# Mutating an antibody Fv against excinuclease ABC

The surface covered by this antibody Fv combined helices and strands of excinuclease ABC from Candidatus Pelagibacterales, mixing aromatic and aliphatic side chains with polar and charged ones. All structures and binding outcomes described here were computed, not measured.

Target sequence, possibly a single domain: MHFVYLLISSGTKPNTYVGYTNDLFKRVTAHNSGKGAKYTRGRHWILAYYEIFKSKNLALKREHALKKNYKLRKSIKDNYLINL

Starting binder: VH: EVQLQESGPSLVKPSQTLSLTCSVTGDLIRIFHWSWIRKFPGNKLEYMGYISRGGRTKYHPSLKSRISITRDTSKNQYYLQLNSVTTEDTATYYCASNGGQVWGAGTTVTVSS VL: DIVLTQSPATLSVTPGDSVSLSCRASQSVGSMLHWYQQKSHESPRLLIKYATLPDSGIPSRFSGSGSGTDFTLSINSVETEDFGMYFCQQAGSRTITFGGGTKLEIK

Here is the predicted structure of the unmutated complex.
Amino acid sequence: MHFVYLLISSGTKPNTYVGYTNDLFKRVTAHNSGKGAKYTRGRHWILAYYEIFKSKNLALKREHALKKNYKLRKSIKDNYLINL
Amino acid sequence: EVQLQESGPSLVKPSQTLSLTCSVTGDLIRIFHWSWIRKFPGNKLEYMGYISRGGRTKYHPSLKSRISITRDTSKNQYYLQLNSVTTEDTATYYCASNGGQVWGAGTTVTVSS
Amino acid sequence: DIVLTQSPATLSVTPGDSVSLSCRASQSVGSMLHWYQQKSHESPRLLIKYATLPDSGIPSRFSGSGSGTDFTLSINSVETEDFGMYFCQQAGSRTITFGGGTKLEIK
């Protein structure tokens, strides 16, 4: 099972982080314990969005598209925050 | 692969509690947000509510006084309870996950005396 | 609550036709509008999320457009498997709601 996900940092001006994994729970835990990406160290991250894919190639294509689409990432972030 | 299946009674009497179970294939119940949606006769859909990965719930305001969504992570199951049902609660009930990416097959519940 | 008004209620077409389905929100939902298809005796299927993003595996003939209050689902060259109900759903407020649906049927 393949996942593309978006994390939101806690605080008053949340940052976003987009990633790929085959183990979503383990990967989010790694980000919050400082064992994730360099960008995510030192912050608390909340899983705001994910998608499931049958193949790694489809997931990686979506990950790249999501990384390049600021308006979509903002919409996902705003949707998560309004539904807290 | 993720699969969802609803189970529960097909007939419930007015004033009783409707209880449904959503069974999830695999050990993924902690990772996903899970929701209940129903379709009334006449093809109208209603989003009833959800339970988040962390166990927080959010319910449609019209149902808030009589709905409960719970889970049991050890059984890979989500539950819907709807108290004090009337004939207006006759519908096909679906469980769904991940923003509607995965749906159960649905279960039809008739509320009739 | 945000009301979603879908039009037309029924759309009769011949396979090969191109169609547009409308969804109008009573208040702005930004881009937080999603489209679902439901065929007879099947569960709903997510087509388009966030107004324009196709879900994984959705055929390219489906596309979404719009923002704010006016949204369109377009189907280029309708195929026989496309007949059924189409619903919009908004998530731009605290209460998630669906539109009343458009029935796409064979002429």
């Amino acid at each position: 099972m393949h996942f593309v996900y978006l994390l939101i940092s806690s605080g008053t001006k949340p940052n976003t982080y987009v990633g790929y994994t085959n183990d979503l729970f383990k990967r989010v835990t790694a980000h919050n314990s400082g064992k994730g990406a360099k960008y995510t160290r030192g912050r608390h991250w909340i899983l705001a969005y994910y998608e499931i894919f049958k193949s790694k190639n489809l997931a990686l294509k979506r990950e790249h598209a999501l990384k390049k689409n600021y308006k979509l990432r903002k919409s996902i972030k705003d949707n998560y925050l309004i539904n807290l | 692969e993720v699969q969802l299946q609803e189970s529960g009674p097909s007939l419930v009497k007015p004033s009783q509690t409707l209880s449904l179970t959503c069974s999830v294939t695999g050990d993924l119940i902690r990772i996903f947000h899970w929701s209940w949606i129903r379709k009334f006769p006449g093809n109208k859909l209603e989003y009833m509510g959800y339970i988040s990965r962390g166990g927080r719930t959010k319910y449609h305001p019209s149902l808030k006084s009589r709905i409960s969504i719970t889970r049991d992570t050890s059984k890979n199951q989500y539950y819907l309870q709807l108290n004090s049902v009337t004939t207006e609660d006759t519908a096909t009930y679906y469980c769904a996950s991940n923003g509607g990416q995965v749906w159960g097959a649905g279960t039809t519940v008739t509320v009739s005396s | 609550d945000i009301v979603l008004t879908q039009s037309p209620a029924t759309l009769s077409v011949t396979p090969g036709d191109s169609v547009s389905l409308s969804c109008r929100a009573s208040q702005s939902v930004g881009s937080m509008l999603h489209w679902y298809q439901q065929k007879s005796h099947e569960s709903p299927r997510l087509l388009i999320k966030y107004a324009t993003l196709p879900d994984s595996g959705i055929p390219s003939r489906f596309s979404g457009s719009g923002s704010g209050t006016d949204f369109t689902l377009s189907i280029n060259s309708v195929e026989t498997e496309d007949f059924g109900m189409y619903f919009c759903q908004q998530a731009g407020s605290r209460t998630i709601t669906f539109g009343g649906g458009t029935k796409l049927e064979i002429k």

Numbering runs sequentially along each chain, without an antibody numbering scheme. Binder residues are marked heavy or light. Each round mutated the parent sequence, meaning the best design up to that point.

## Round 1: light Ser31Asn and Ala91Thr

These mutations came out far ahead in the prediction and were carried forward. Light Ser31 in CDR-L1 had only grazed target Ser75, and light Ala91 in CDR-L3 had scarcely reached target Asn79 and Asn83. The new asparagine hydrogen-bonded to target Ser75, while the threonine bonded to target Asn79 and, through its backbone, to target Asn83.

Matching polar groups along this helical surface probably outweighed losses elsewhere, including the bond from heavy Lys58 to target Asn83. Neither mutation was tested alone.

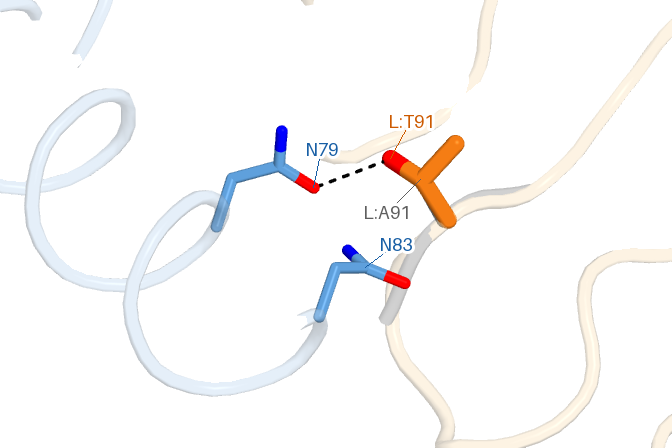
Light Ala91Thr is shown with the old side chain in gray, the new one in orange, and target Asn79 and Asn83 in blue. Throughout, dashed lines are the polar contacts of just the one model drawn; the text goes by what most predictions agree on, which may be fewer bonds.

## Round 2: heavy Phe32Leu and light Leu53Thr

The variant underperformed the parent sequence in silico and was dropped. Heavy Phe32 in CDR-H1 had rested against target Leu24, Leu47 and Tyr50, of which leucine kept only the tyrosine. In CDR-L2, light Leu53 had lain against target Arg62 and Leu72, which the shorter, more polar threonine hardly reached. Reduced nonpolar contact at either site could explain the decline.

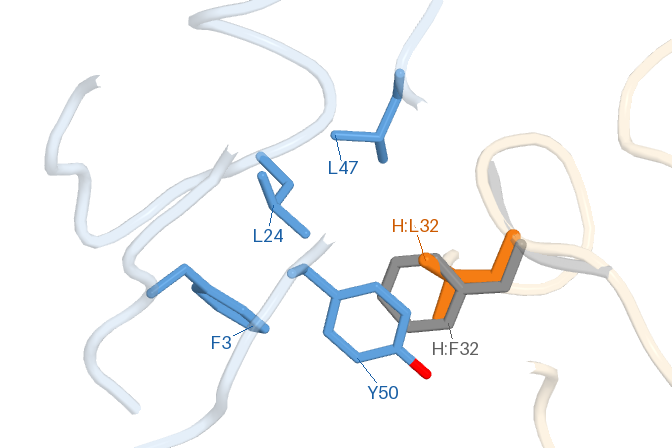
Heavy Phe32Leu is shown with target Phe3, Leu24, Leu47 and Tyr50.

## Round 3: heavy Phe32Tyr and Asn98Arg, light Ser56Asp and Ser93Met

This set was predicted to be very harmful and was discarded. The binder adopted a different pose, in which heavy Tyr32 lost the phenylalanine's packing and light Asp56 lost the serine's contact with target Phe53. Two formerly marginal positions found partners: heavy Arg98 bonded to the backbone of target Leu84, and light Met93 met target Tyr49, Leu72 and Ile76. These gains apparently could not replace the original arrangement.

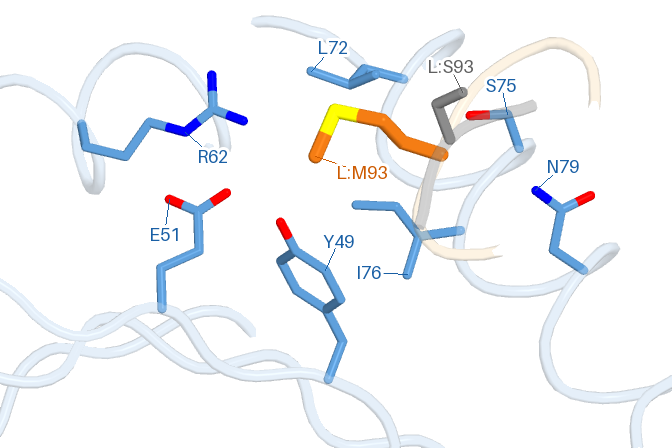
Light Ser93Met appears near target Tyr49, Leu72 and Ile76, with the old binder laid onto the new pose.

## Round 4: heavy Phe32Tyr and Gln101Lys, light Lys49Tyr and Arg94Met

The combination came out behind in the prediction, so the parent sequence stayed. The pose changed again, removing the packing of heavy Phe32, the hydrogen bond from heavy Gln101 to the backbone of target Ile52, and the salt bridge from light framework Lys49 to target Glu51. Of the new residues, only light Met94 made steady contact, against target Lys71 and Leu72. Heavy Phe32Tyr was common to both displaced variants, but its role was not isolated.

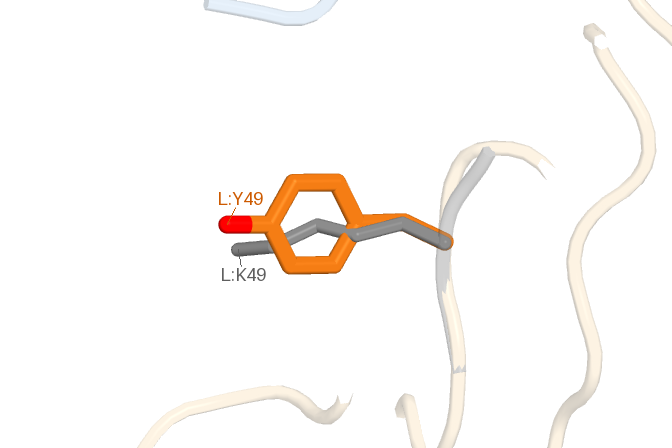
Light Lys49Tyr appears with the old binder laid onto the new pose and no target residue close enough to draw.

## Round 5: heavy Phe32Val and Lys58Asn

The pair was predicted to be harmless but offered no clear gain, and it was not kept. Heavy Lys58 in CDR-H2 had only brushed target Ile82 and Asn83, so little was lost when asparagine made no lasting contact. Valine, like leucine earlier, retained only target Tyr50, although heavy Leu28 now picked up target Leu24. The ring at heavy position 32 therefore seemed dispensable, hinting that light Leu53Thr had contributed to the decline in round 2.

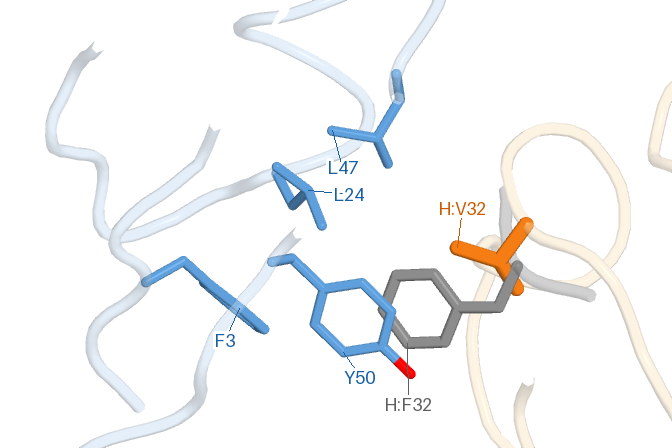
Heavy Phe32Val is shown with target Phe3, Leu24, Leu47 and Tyr50.

## Round 6: heavy Arg53Lys and light Tyr50Val

In silico, this variant underperformed by a wide margin and was set aside. Heavy position 53 had no stable contact before or after. Light Tyr50 in CDR-L2, however, had covered target Leu72, Ser75, Ile76 and Asn79, hydrogen-bonding to the last. Valine kept none of this, and the pose shifted. Losing a broad ring with a polar tip, well suited to this mixed helical surface, was the likelier cause.

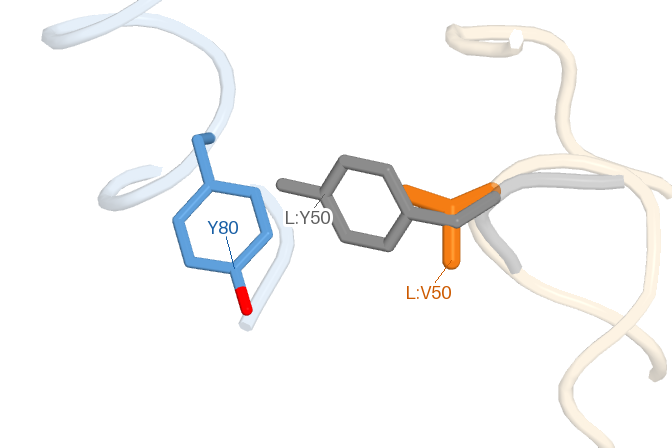
Light Tyr50Val appears near target Tyr80, with the old binder laid onto the new pose.

## Round 7: heavy Ile31Asn and Ser97Ile

The prediction put this pair far behind, leaving the parent sequence unchanged. Heavy Ile31 in CDR-H1 had sat against target Leu24, Phe25 and Leu47, while heavy Ser97 in CDR-H3 had hydrogen-bonded to target Tyr50. The variant could not be placed reliably. Plausibly, an amide suited the hydrophobic patch poorly, isoleucine could not replace the serine hydroxyl, or both.

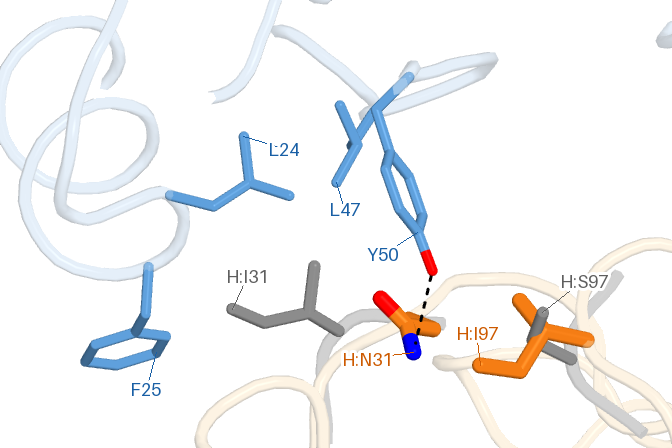
Heavy Ile31Asn and Ser97Ile are shown with target Leu24, Phe25, Leu47 and Tyr50.

## Round 8: light Tyr50Glu and Gly92Lys

These mutations were predicted to be strongly harmful and were rejected. No dependable binding arrangement emerged. Glutamate put a charge where light Tyr50 had met target Leu72 and Ile76, and lysine added bulk where light Gly92 had skimmed target Ile82. The result was consistent with a need for the tyrosine, though the lysine may also have mattered.

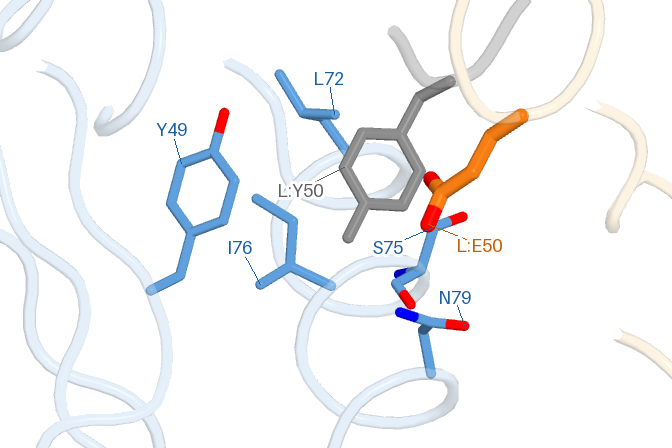
Light Tyr50Glu is shown with target Tyr49, Leu72, Ser75, Ile76 and Asn79.

## Round 9: light Lys49Asn, Tyr50Val, Gly92Asn and Ser93Thr

This set greatly underperformed in silico and was dropped. Its placement was too uncertain to assign contacts. Light Gly92 and Ser93 had been peripheral, so removal of the light Tyr50 ring, perhaps with the neighbouring salt bridge to target Glu51, seemed the better explanation.

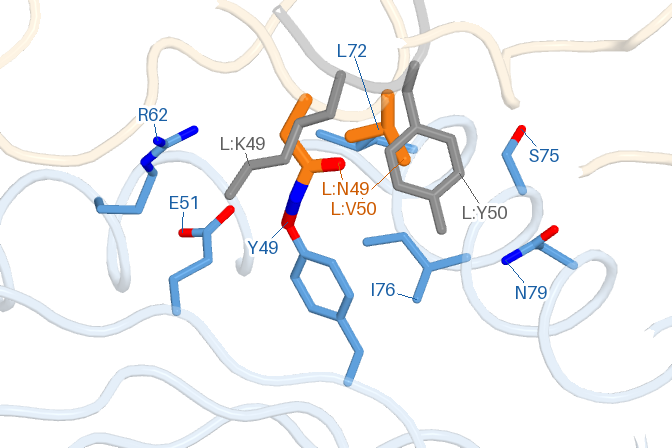
Light Tyr50Val and Lys49Asn are shown with target residues including Glu51, Leu72, Ile76 and Asn79.

## Round 10: heavy Phe32Val, Tyr50Ser and Gln101Asn, light Tyr50His

The variant came out behind in the prediction and was not retained. In an altered pose, light His50 lay against target Tyr80, away from the tyrosine's former partners. Heavy Ser50 and Asn101 lacked their predecessors' bonds to the backbones of target Asn83 and Ile52, respectively, and heavy Val32 merely grazed target Leu81. With several anchors changed together, no single cause could be assigned.

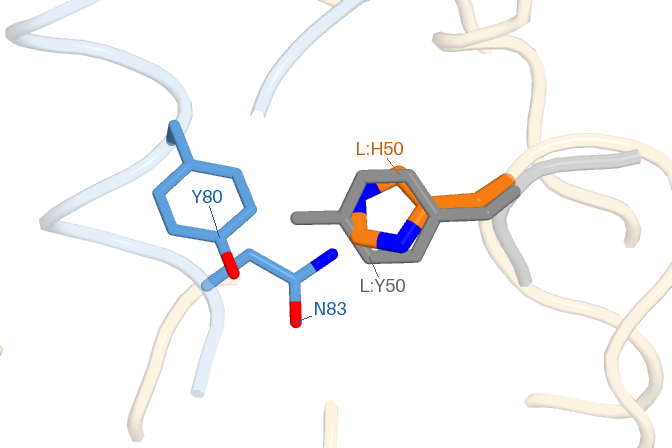
Light Tyr50His appears near target Tyr80 and Asn83, with the old binder laid onto the new pose.

## Round 11: light Met32Tyr and Asp55Met

The pair was predicted to be helpful and entered the parent sequence. Light Met32 in CDR-L1 had touched target Asp78, Asn79 and Ile82. Tyrosine kept the latter two and added packing against target Ser75, with a hydrogen bond to its backbone. In CDR-L2, light Asp55 had held a negative charge near target Glu51, whereas neutral methionine settled against that residue.

Better helix coverage, reduced repulsion or both may have helped, even though light Lys49 lost its salt bridge.

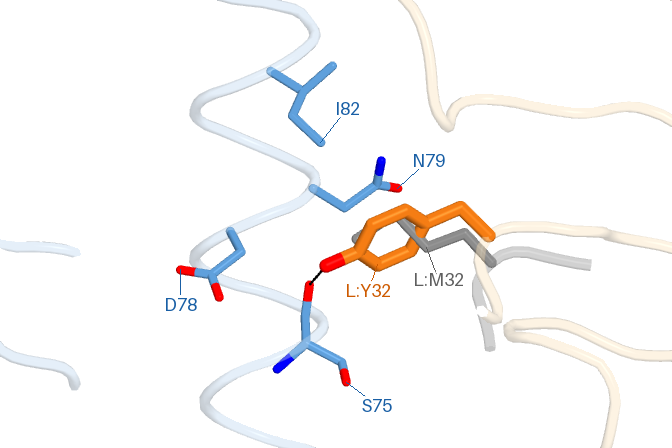
Light Met32Tyr is shown with target Ser75, Asp78, Asn79 and Ile82.

## Round 12: heavy Arg53Ser and light Thr91Val

Against the updated parent sequence, this variant underperformed in silico and was discarded. Heavy Arg53 in CDR-H2 had by now gained a hydrogen bond to target His44 and packing against target Ile46; serine kept only a faint contact with the latter. Light Val91 preserved a backbone bond to target Asn79 but lost the side-chain bond, along with the bond to target Asn83. Valine resembles threonine in shape, so the missing hydroxyl was one plausible cause, and the shortened heavy side chain another.

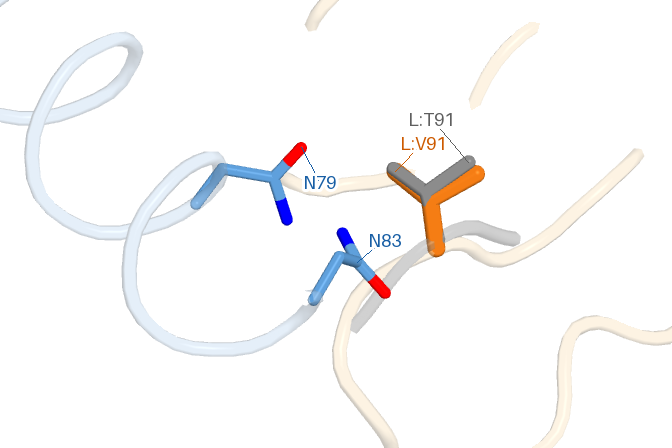
Light Thr91Val is shown with target Asn79 and Asn83.

## Round 13: heavy Arg53Tyr, Gly54Asp and Asn98Trp, light Pro54Leu

This combination outperformed the parent sequence in silico and replaced it. In CDR-H3, heavy Trp98 exchanged the asparagine's backbone bond to target Tyr50 for packing against target Tyr80 and Asn83. Heavy Tyr53 stayed against target Ile46 but gave up the bond to target His44. Heavy Asp54, like the glycine before it, found no steady partner, and light Leu54 preserved a backbone bond to target Arg62.

The large tryptophan surface offered a reasonable explanation, although its contribution was not isolated and contacts also shifted elsewhere.

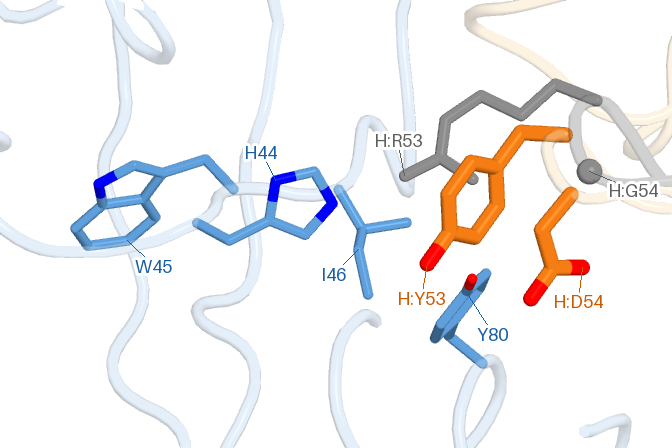
Heavy Arg53Tyr and Gly54Asp are shown with target His44, Trp45, Ile46 and Tyr80.

## Round 14: heavy Arg30Asn and light Asn31Val

The pair came out about level in the prediction and was not adopted. Heavy Arg30's packing against target Phe25 and light Asn31's hydrogen bond to target Ser75 both dwindled to glancing contacts. Neither interaction seemed essential here, which suggested, without proving, that light Ala91Thr had mattered more in round 1.

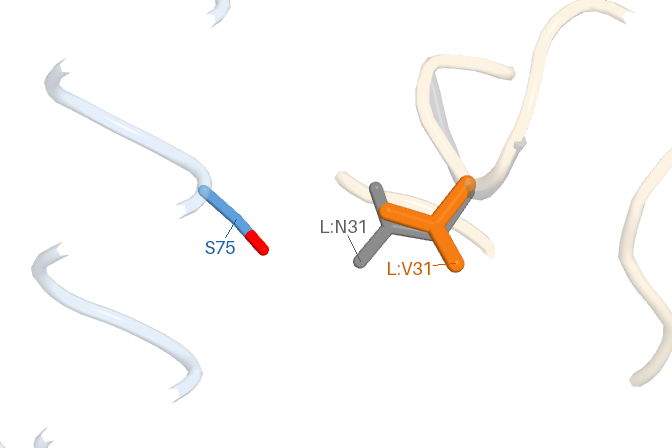
Light Asn31Val is shown with target Ser75.

## Round 15: heavy Asp27Tyr and light Tyr32Glu

Together these were predicted to be very harmful, and the parent sequence stood. Heavy Asp27 in CDR-H1 had rested against target Phe25, whereas tyrosine only brushed target Leu24. Light Glu32 kept target Asn79 but lost target Ser75 and Ile82. A carboxylate was probably a poor substitute for a ring beside that isoleucine, though lost packing at heavy Val2 and Ile31 may also have contributed.

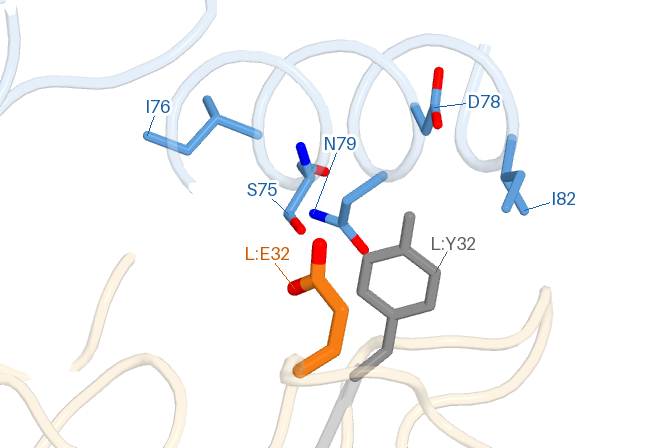
Light Tyr32Glu is shown with target Ser75, Ile76, Asp78, Asn79 and Ile82.

## The resulting design

The best design was that of round 13, which came out far ahead of the start in the prediction and had a confidently modelled interface. It carried heavy Arg53Tyr, Gly54Asp and Asn98Trp, plus light Ser31Asn, Met32Tyr, Pro54Leu, Asp55Met and Ala91Thr.

Final binder: VH: EVQLQESGPSLVKPSQTLSLTCSVTGDLIRIFHWSWIRKFPGNKLEYMGYISYDGRTKYHPSLKSRISITRDTSKNQYYLQLNSVTTEDTATYYCASWGGQVWGAGTTVTVSS VL: DIVLTQSPATLSVTPGDSVSLSCRASQSVGNYLHWYQQKSHESPRLLIKYATLLMSGIPSRFSGSGSGTDFTLSINSVETEDFGMYFCQQTGSRTITFGGGTKLEIK

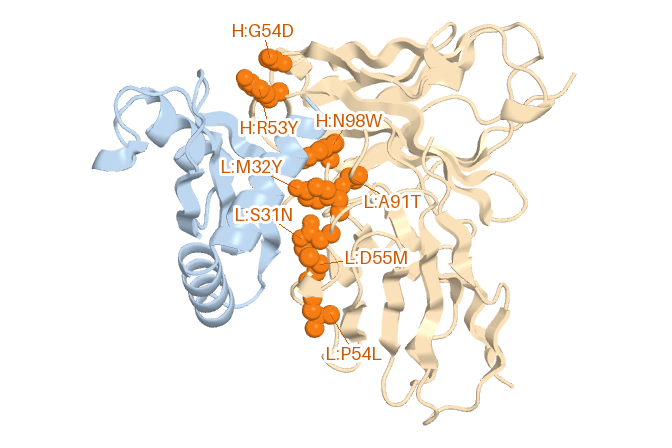
The final complex is shown with the target in pale blue, the binder in pale orange, and side chains differing from the start as orange spheres.

## What this target wants from a binder

Along the target's helical surface from Leu72 to Asn83, the predictions favored aromatic packing supported by hydrogen bonds. Light Tyr50, light Tyr32 and heavy Trp98 supplied the rings, light Leu53 covered target Leu72, and light Thr91 offered a hydroxyl to target Asn79.

Elsewhere, they favored hydrophobic heavy Ile31 against target Leu24 and Phe25, a large side chain at heavy position 53 against target Ile46, polar heavy Ser97 and Gln101 at target Tyr50, and neutral light Met55 beside target Glu51. Heavy position 32 accepted phenylalanine or valine.

Because mutations came in groups, the warnings are inferences. The predictions argued most consistently against replacing light Tyr50, since every such variant changed pose or lacked a reliable one. They also disfavored designs with acidic residues at light positions 32 or 56, tyrosine at heavy position 32, polar replacements for heavy Ile31 or light Leu53, or no hydroxyl at light position 91 or heavy position 97.